The target is thermostable hemolysin from Sphingomonas.

Target sequence: MHDTAIRSLIADRYAAVHAAFPPSDYPTYLSVGQPEAPQAVLGFRAADAGALLLERYIDQPIELMLSERFGRSIARHRIAEIGNHASHRPAATIALWREAAAALQGQADIAVAVLTQPLRAMFARLDLPIVVLAPARIEAVAAEASRWGQYYDSDPMLCAGDVALCREKLLRTSMRRTFS

Starting binder sequence: KENVYFDSADERAKFLANYIKTVKVPEGKGLYLTFGKEEVDGKEKYLLQFSILTKEELEKEKQ

A model of the two together, with the target as the first chain:
């Protein structure tokens, strides 16, 4: 599998599920499956690399919102944004997010992502300690709204999770125990 | 691109956490990581494939 296959998976799933054509410009992409045939993919970036797309959904820098929400100082360089998630099936999603937590552990304390309702429901069934910070409203991307198709019909929410705790939960999860 | 094999997912995860923390990705390039499993000499190995490429380099490999 190659980056071309990763980008194709993103493009194909966003088009099929949302009639959407989002940019795919993360500096790091992770995938699970065979190199030539990825089953799930996501990208991530450090929050201190610049302004984040997800900050369009809120009225303050993400580190300030997280510090208020968690009741302690959370440095921007300890936050990672996850995006461009696409998957063929739940087992691949679980495996992928487990590897993402492993990749981020040690460099980020908190991961933030815009999660659709189906993905939030999956994570809730896994007992992942995910908190909702704000709705991700289409008005925040009005100039680019046509690129997102029906994505905002999926009730996307800006969410945050403690990387170490989420990794612990994902490591305890197996497809045989949780889903059939 | 490089393929690295591990005897366990835990060893792969430990390697990955350090790699991500220390890797230098030049401006204009991306880091691409794939997690997989392969049978090598009758034993299951955990694969990490990684590469650092520009969009242009990735487009050429597509062909």
């Amino acid at each position: 599998m190659h980056d071309t296959a990763i980008r194709s998976l993103i493009a194909d799933r966003y088009a099929a599920v949302h009639a959407a054509f989002p940019p795919s410009d993360y500096p790091t992409y992770l995938s699970v499956g065979q190199p030539e045939a990825p089953q799930a993919v996501l990208g991530f970036r450090a929050a201190d690399a610049g302004a984040l797309l997800l900050e369009r959904y809120i009225d303050q820098p993400i580190e300030l919102m997280l510090s208020e929400r968690f009741g302690r100082s959370i440095a921007r360089h300890r936050i990672a944004e996850i995006g461009n998630h696409a998957s063929h099936r739940p087992a691949a999603t679980i495996a992928l997010w487990r590897e993402a937590a492993a990749a981020l552990q040690g460099q980020a304390d908190i991961a933030v992502a815009v999660l659709t309702q189906p993905l939030r429901a999956m994570f809730a069934r896994l007992d992942l300690p995910i908190v909702v910070l704000a709705p991700a409203r289409i008005e925040a991307v009005a100039a680019e709204a046509s690129r997102w198709g029906q994505y905002y019909d999926s009730d996307p929410m800006l969410c945050a999770g403690d990387v170490a705790l989420c990794r612990e939960k994902l490591l305890r999860t197996s497809m045989r125990r949780t889903f059939s | 691109k490089e393929n690295v094999y591990f005897d366990s997912a835990d060893e792969r995860a430990k390697f990955l956490a350090n790699y991500i923390k220390t890797v230098k990705v030049p401006e204009g390039k991306g880091l691409y990581l794939t997690f997989g499993k392969e049978e090598v000499d009758g034993k299951e190995k955990y694969l990490l494939q990684f590469s650092i490429l520009t969009k242009e380099e990735l487009e050429k490999e597509k062909q």

All structures and effects on binding described here are computed predictions, and none has been tested in an experiment.

## Mutant 1: Y32->F

The binder edit Y32->F, in strand 2, ranks about level with the starting design, which remains the baseline. Phenylalanine keeps the ring against target D3, I6 and Y29 but lacks the hydroxyl that hydrogen-bonds to target R7. The salt bridge from binder K55 to target D25 also disappears, so neither polar contact seems essential here.

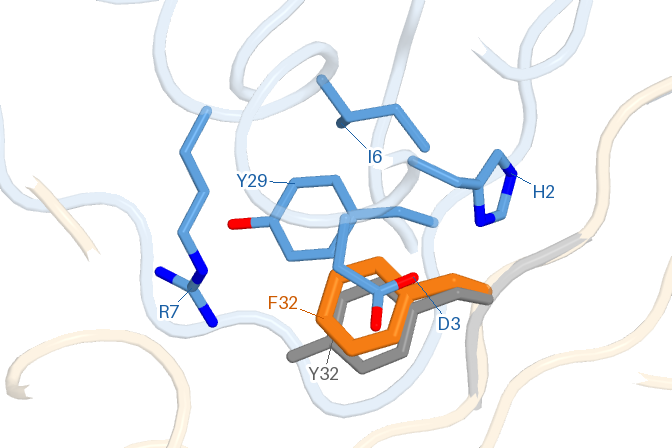
Y32->F near target D3, I6, R7 and Y29, with the old side chain in gray, the new one in orange and target residues in blue. The close-ups each come from a single predicted structure, whose polar contacts are dashed; the discussion ignores those that don't recur across predictions.

## Mutant 2: A17->D

With A17->D in helix 1, the binder comes out behind in the prediction, and alanine stays. Alanine only grazes target A102, and aspartate does little more at target Q105 and G106. Placing a charge beside the target without a partner may be the cost. Binder K55 also loses its bridge to target D25, though the previous mutant tolerates that.

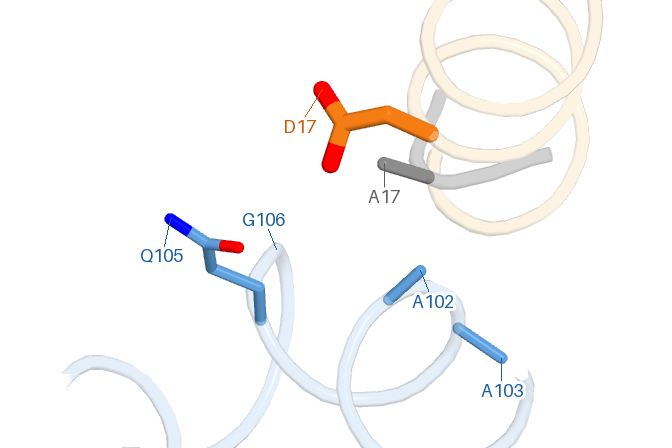
A17->D beside target A102, A103, Q105 and G106.

## Mutant 3: T34->N

T34->N, in strand 2, ranks better and becomes the baseline. Threonine hydrogen-bonds to target S31 and rests against target P35. Asparagine gives up that packing but keeps the S31 bond, and its longer amide side chain reaches the backbone of target G33. That added hydrogen bond plausibly explains the gain, which comes despite losing the bridge from binder K55 to target D25.

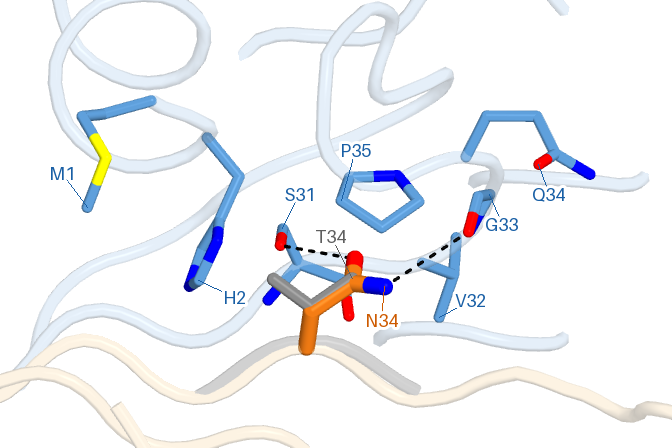
T34->N alongside the target stretch from S31 to P35.

## Mutant 4: N34->K and F35->K

Together, N34->K and F35->K come out far behind in the prediction and are dropped. The mutant has no reliably modeled position on the target, so its contacts are unknown. In the baseline, binder N34 hydrogen-bonds to target S31 and G33, while binder F35 lies against target L30, V32 and E99. Adjacent lysines probably suit this closely paired strand poorly, but either edit could be responsible.

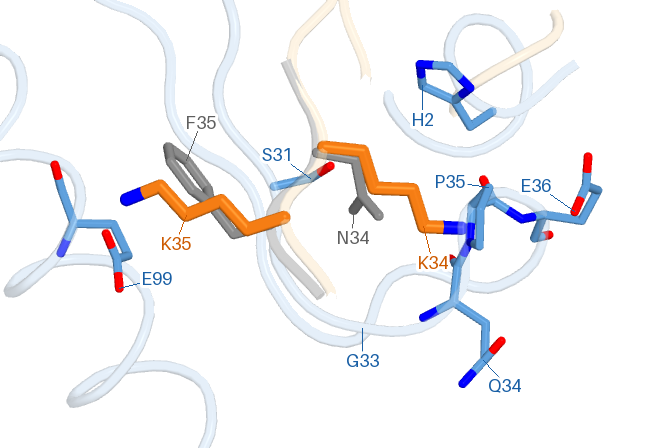
N34->K and F35->K laid onto the earlier design's pose, near target S31, G33, P35 and E99.

## Mutant 5: G30->T and K62->L

The pair G30->T and K62->L ranks better, and both edits carry forward. In binder strand 2, a glycine that hardly reaches target P27 becomes a threonine resting on target Y29. In helix 2, the lysine's contact with target T4 gives way to a leucine that brushes target I10 and V41. Both edits offer nonpolar surface to hydrophobic residues, which may outweigh lost packing between binder F35 and target V32 and between binder L53 and target D3. Their contributions cannot be separated.

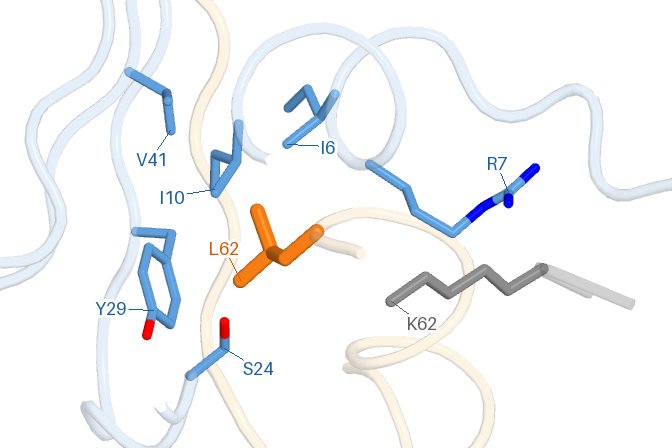
K62->L near target I10, Y29 and V41, with the old binder laid onto the new pose.

## Mutant 6: Q49->Y

Q49->Y, in strand 3, leaves the ranking essentially unchanged, so the baseline keeps glutamine. Tyrosine preserves the contact with target P35 and adds packing and a hydrogen bond at target H2. Binder N34 and F35 also gain contacts with target P35 and V32, respectively. The contacts do not explain why these additions bring no advantage.

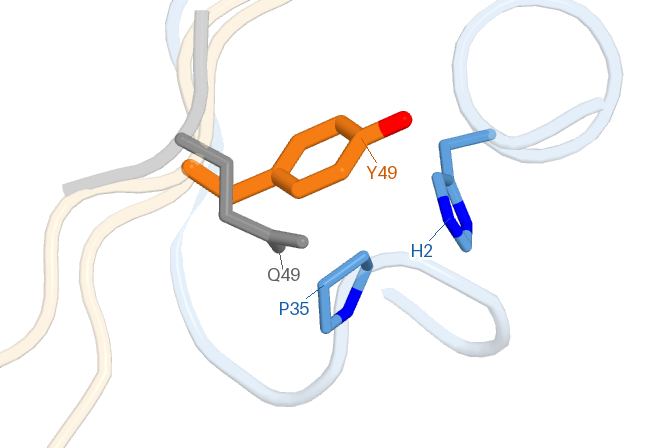
Q49->Y with target H2 and P35.

## Mutant 7: E61->V

In helix 2, E61->V comes out ahead in the prediction and joins the baseline. Glutamate has no lasting contact with the target, whereas valine settles against target P38, a natural partner for a small hydrophobic side chain. Binder Y32 and N34 now lean on target P35, and Y32 hydrogen-bonds to its backbone. A closer fit to this target loop probably drives the gain, although binder F35 loses its backbone bond to target G33.

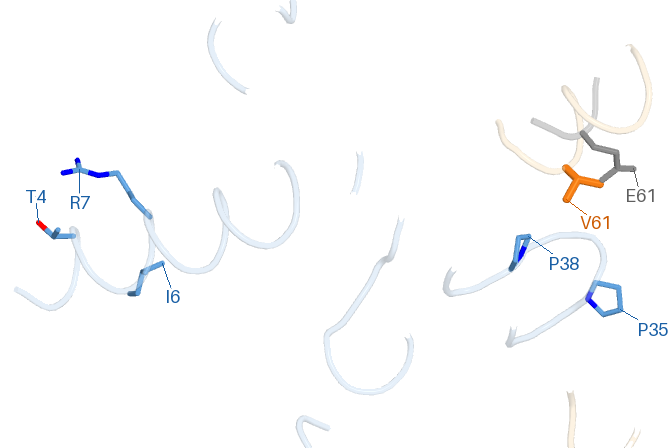
E61->V with target T4, I6, R7, P35 and P38.

## Mutant 8: R12->M and N34->K

Combining R12->M with N34->K gives a mutant that ranks far worse, and neither edit is kept. Neutral methionine cannot replace the salt bridge from binder helix 1 to target E99. Lysine bonds to the backbone of target P35 but abandons asparagine's bonds to target S31 and G33. Binder Y32 and V61 also let go of target P35 and P38. Either edit could account for the drop.

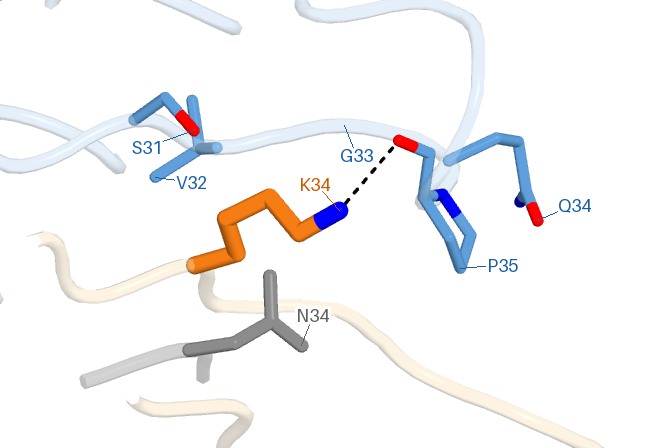
N34->K beside target S31, G33 and P35.

## Mutant 9: L16->W and N34->S

L16->W with N34->S ranks worse, leaving the baseline as it is. In helix 1, leucine touches target A103, while tryptophan spreads across target E99, A102 and A103 and hydrogen-bonds to E99. Serine keeps the bond to target S31 but seems too short to reach target G33. Binder F35 regains its backbone bond to that glycine, and binder Y32 loses packing against target P35. The cost may lie in the shorter serine, the bulky tryptophan or both.

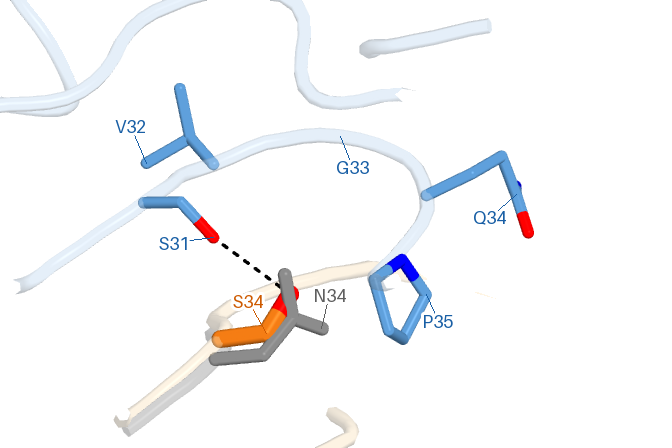
N34->S next to target residues S31 through P35.

## Mutant 10: L31->F and L58->E

The mutant carrying L31->F and L58->E comes out far behind in the prediction and is set aside. In strand 2, phenylalanine makes the same contacts as leucine, with backbone bonds to target P27 and Y29 and packing against target T28. In helix 2, glutamate trades leucine's hydrophobic contact with target Y29 for a salt bridge to target R7. Binder Y32 also moves from target S31 and P35 toward D3 and I6. Losing the Y29 packing is a plausible cause, though crowding by the new ring cannot be excluded.

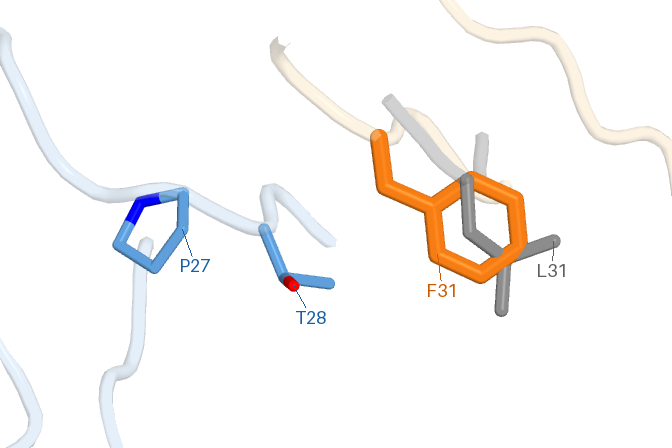
L31->F with target P27 and T28.

## Mutant 11: K55->E and K60->E

The charge reversals K55->E and K60->E, both in helix 2, rank far worse together and are discarded. Neither position holds a steady target contact before or after, so direct contacts do not explain the result. The extra negative charge may repel acidic target residues such as D25, or unsettle the helix. Binder Y32 again leaves target S31 and P35, this time for D3, I6 and R7.

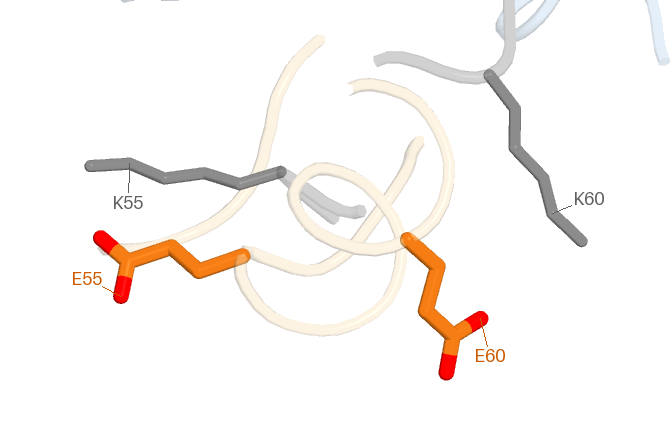
K55->E and K60->E, with the old binder laid onto the new pose and no target residue close enough to draw.

## Mutant 12: F35->M

F35->M comes out about even in the prediction, and phenylalanine stays in the baseline. Methionine keeps the backbone bond to target S31 and the contact with target E99, shifts its packing from target L30 to V32, and adds a backbone bond to target G33. A flexible hydrophobic side chain can apparently stand in for the ring.

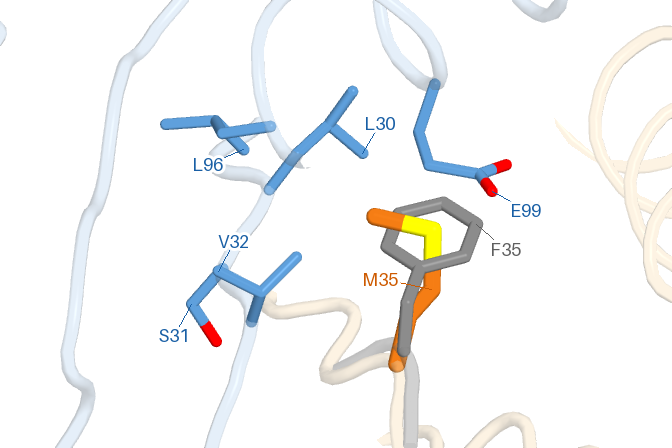
F35->M among target L30, S31, V32, L96 and E99.

## Mutant 13: L16->T and L47->V

With L16->T and L47->V, the binder comes out ahead in the prediction, making this the new baseline. Threonine in helix 1 only skims target A103, where leucine sits more firmly, and position 47 in strand 3 has no steady target contact with either side chain. The contacts leave the gain unexplained. Smaller residues might help the binder's own packing, but neither edit is tested alone.

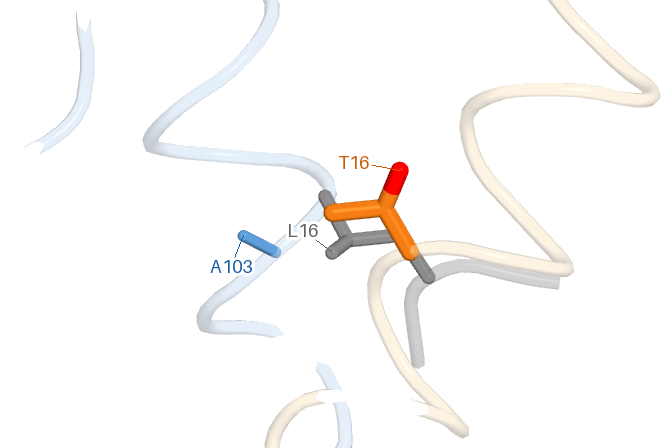
L16->T beside target A103.

## Mutant 14: N34->H

N34->H ranks worse, so asparagine is retained. Histidine preserves the hydrogen bonds to target S31 and G33 and extends its packing across target V32 through P35. However, the binder shifts, and its Y32 and V61 lose hold of target P35 and P38. The larger ring seems to gain local contacts at the expense of the wider fit.

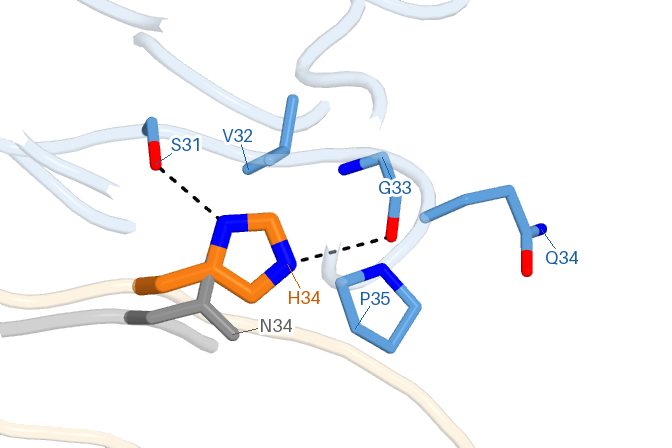
N34->H with target S31, V32, G33, Q34 and P35.

## Mutant 15: Y32->I

Y32->I comes out behind in the prediction and is not kept. In this baseline, tyrosine lies against target Y29, S31 and P35 and hydrogen-bonds to S31 and the P35 backbone. Isoleucine touches only target D3. The binder changes position, separating its L58 from target Y29 and its V61 from target P38. A short, branched side chain probably cannot span the surface that tyrosine covers.

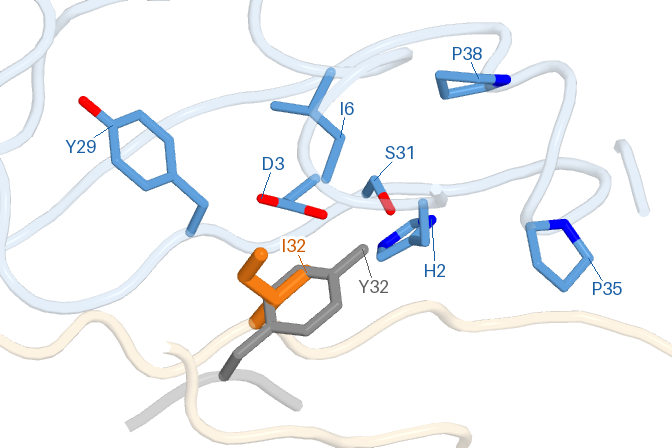
Y32->I with target D3, Y29, S31, P35 and P38.

## Mutant 16: D10->F and L33->K

Pairing D10->F with L33->K ranks far worse, and the baseline stands. The prediction cannot place this mutant on the target with confidence. Before the edits, binder D10 in helix 1 scarcely meets target R167, while binder L33 lies against target L30 and forms backbone bonds with target Y29 and S31. A charge in the middle of that strand pairing is the likelier problem, although the two edits are not separated.

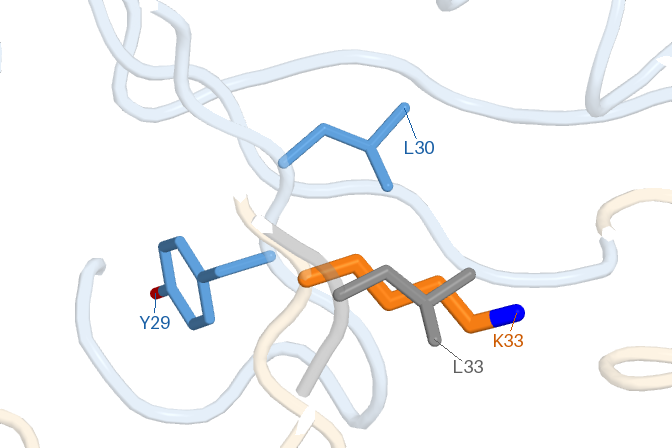
L33->K beside target Y29 and L30.

## The resulting design

The best design overall is mutant 13, which carries L16->T, G30->T, T34->N, L47->V, E61->V and K62->L. It ranks far better than the start, and its interface is predicted with confidence.

Final binder sequence: KENVYFDSADERAKFTANYIKTVKVPEGKTLYLNFGKEEVDGKEKYVLQFSILTKEELEKVLQ

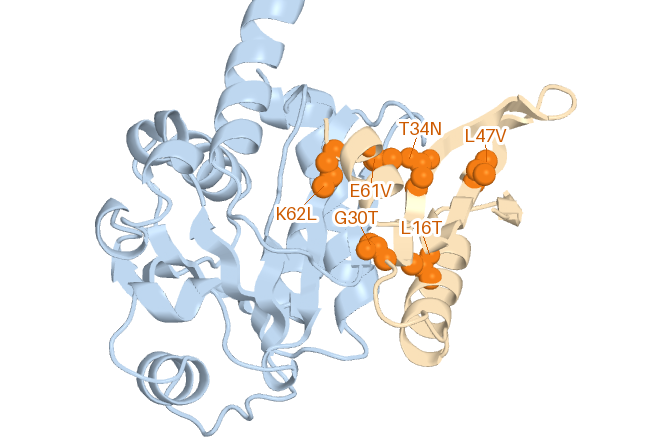
The whole final complex, with the target in pale blue, the binder in pale orange and side chains that differ from the start as orange spheres.

## What this target wants from a binder

The predictions favor a binder strand, positions 31 to 35, that pairs backbone to backbone with target P27, Y29 and S31. The best design has leucines at binder positions 31 and 33, and either phenylalanine or methionine serves at 35. Position 32 seems to prefer an aromatic ring, with the hydroxyl dispensable at least in the starting design. At 34, asparagine does best, apparently because it reaches target S31 and G33 without displacing the binder.

Around this strand, the better-ranked designs set binder T30, L58 and L62 against target Y29, and a small hydrophobic residue at 61 against target P38. On helix 1, they keep R12 paired with target E99, I20 against target F44, and small residues at 16 and 17 near target A103.

The predictions argue against aspartate at binder position 17 and, on the evidence of paired edits, against lysine at 33 to 35 or added negative charge in helix 2. Extra contacts from a larger side chain are no guarantee of stronger predicted binding, especially when the binder loses its hold on the target loop at P35 and P38.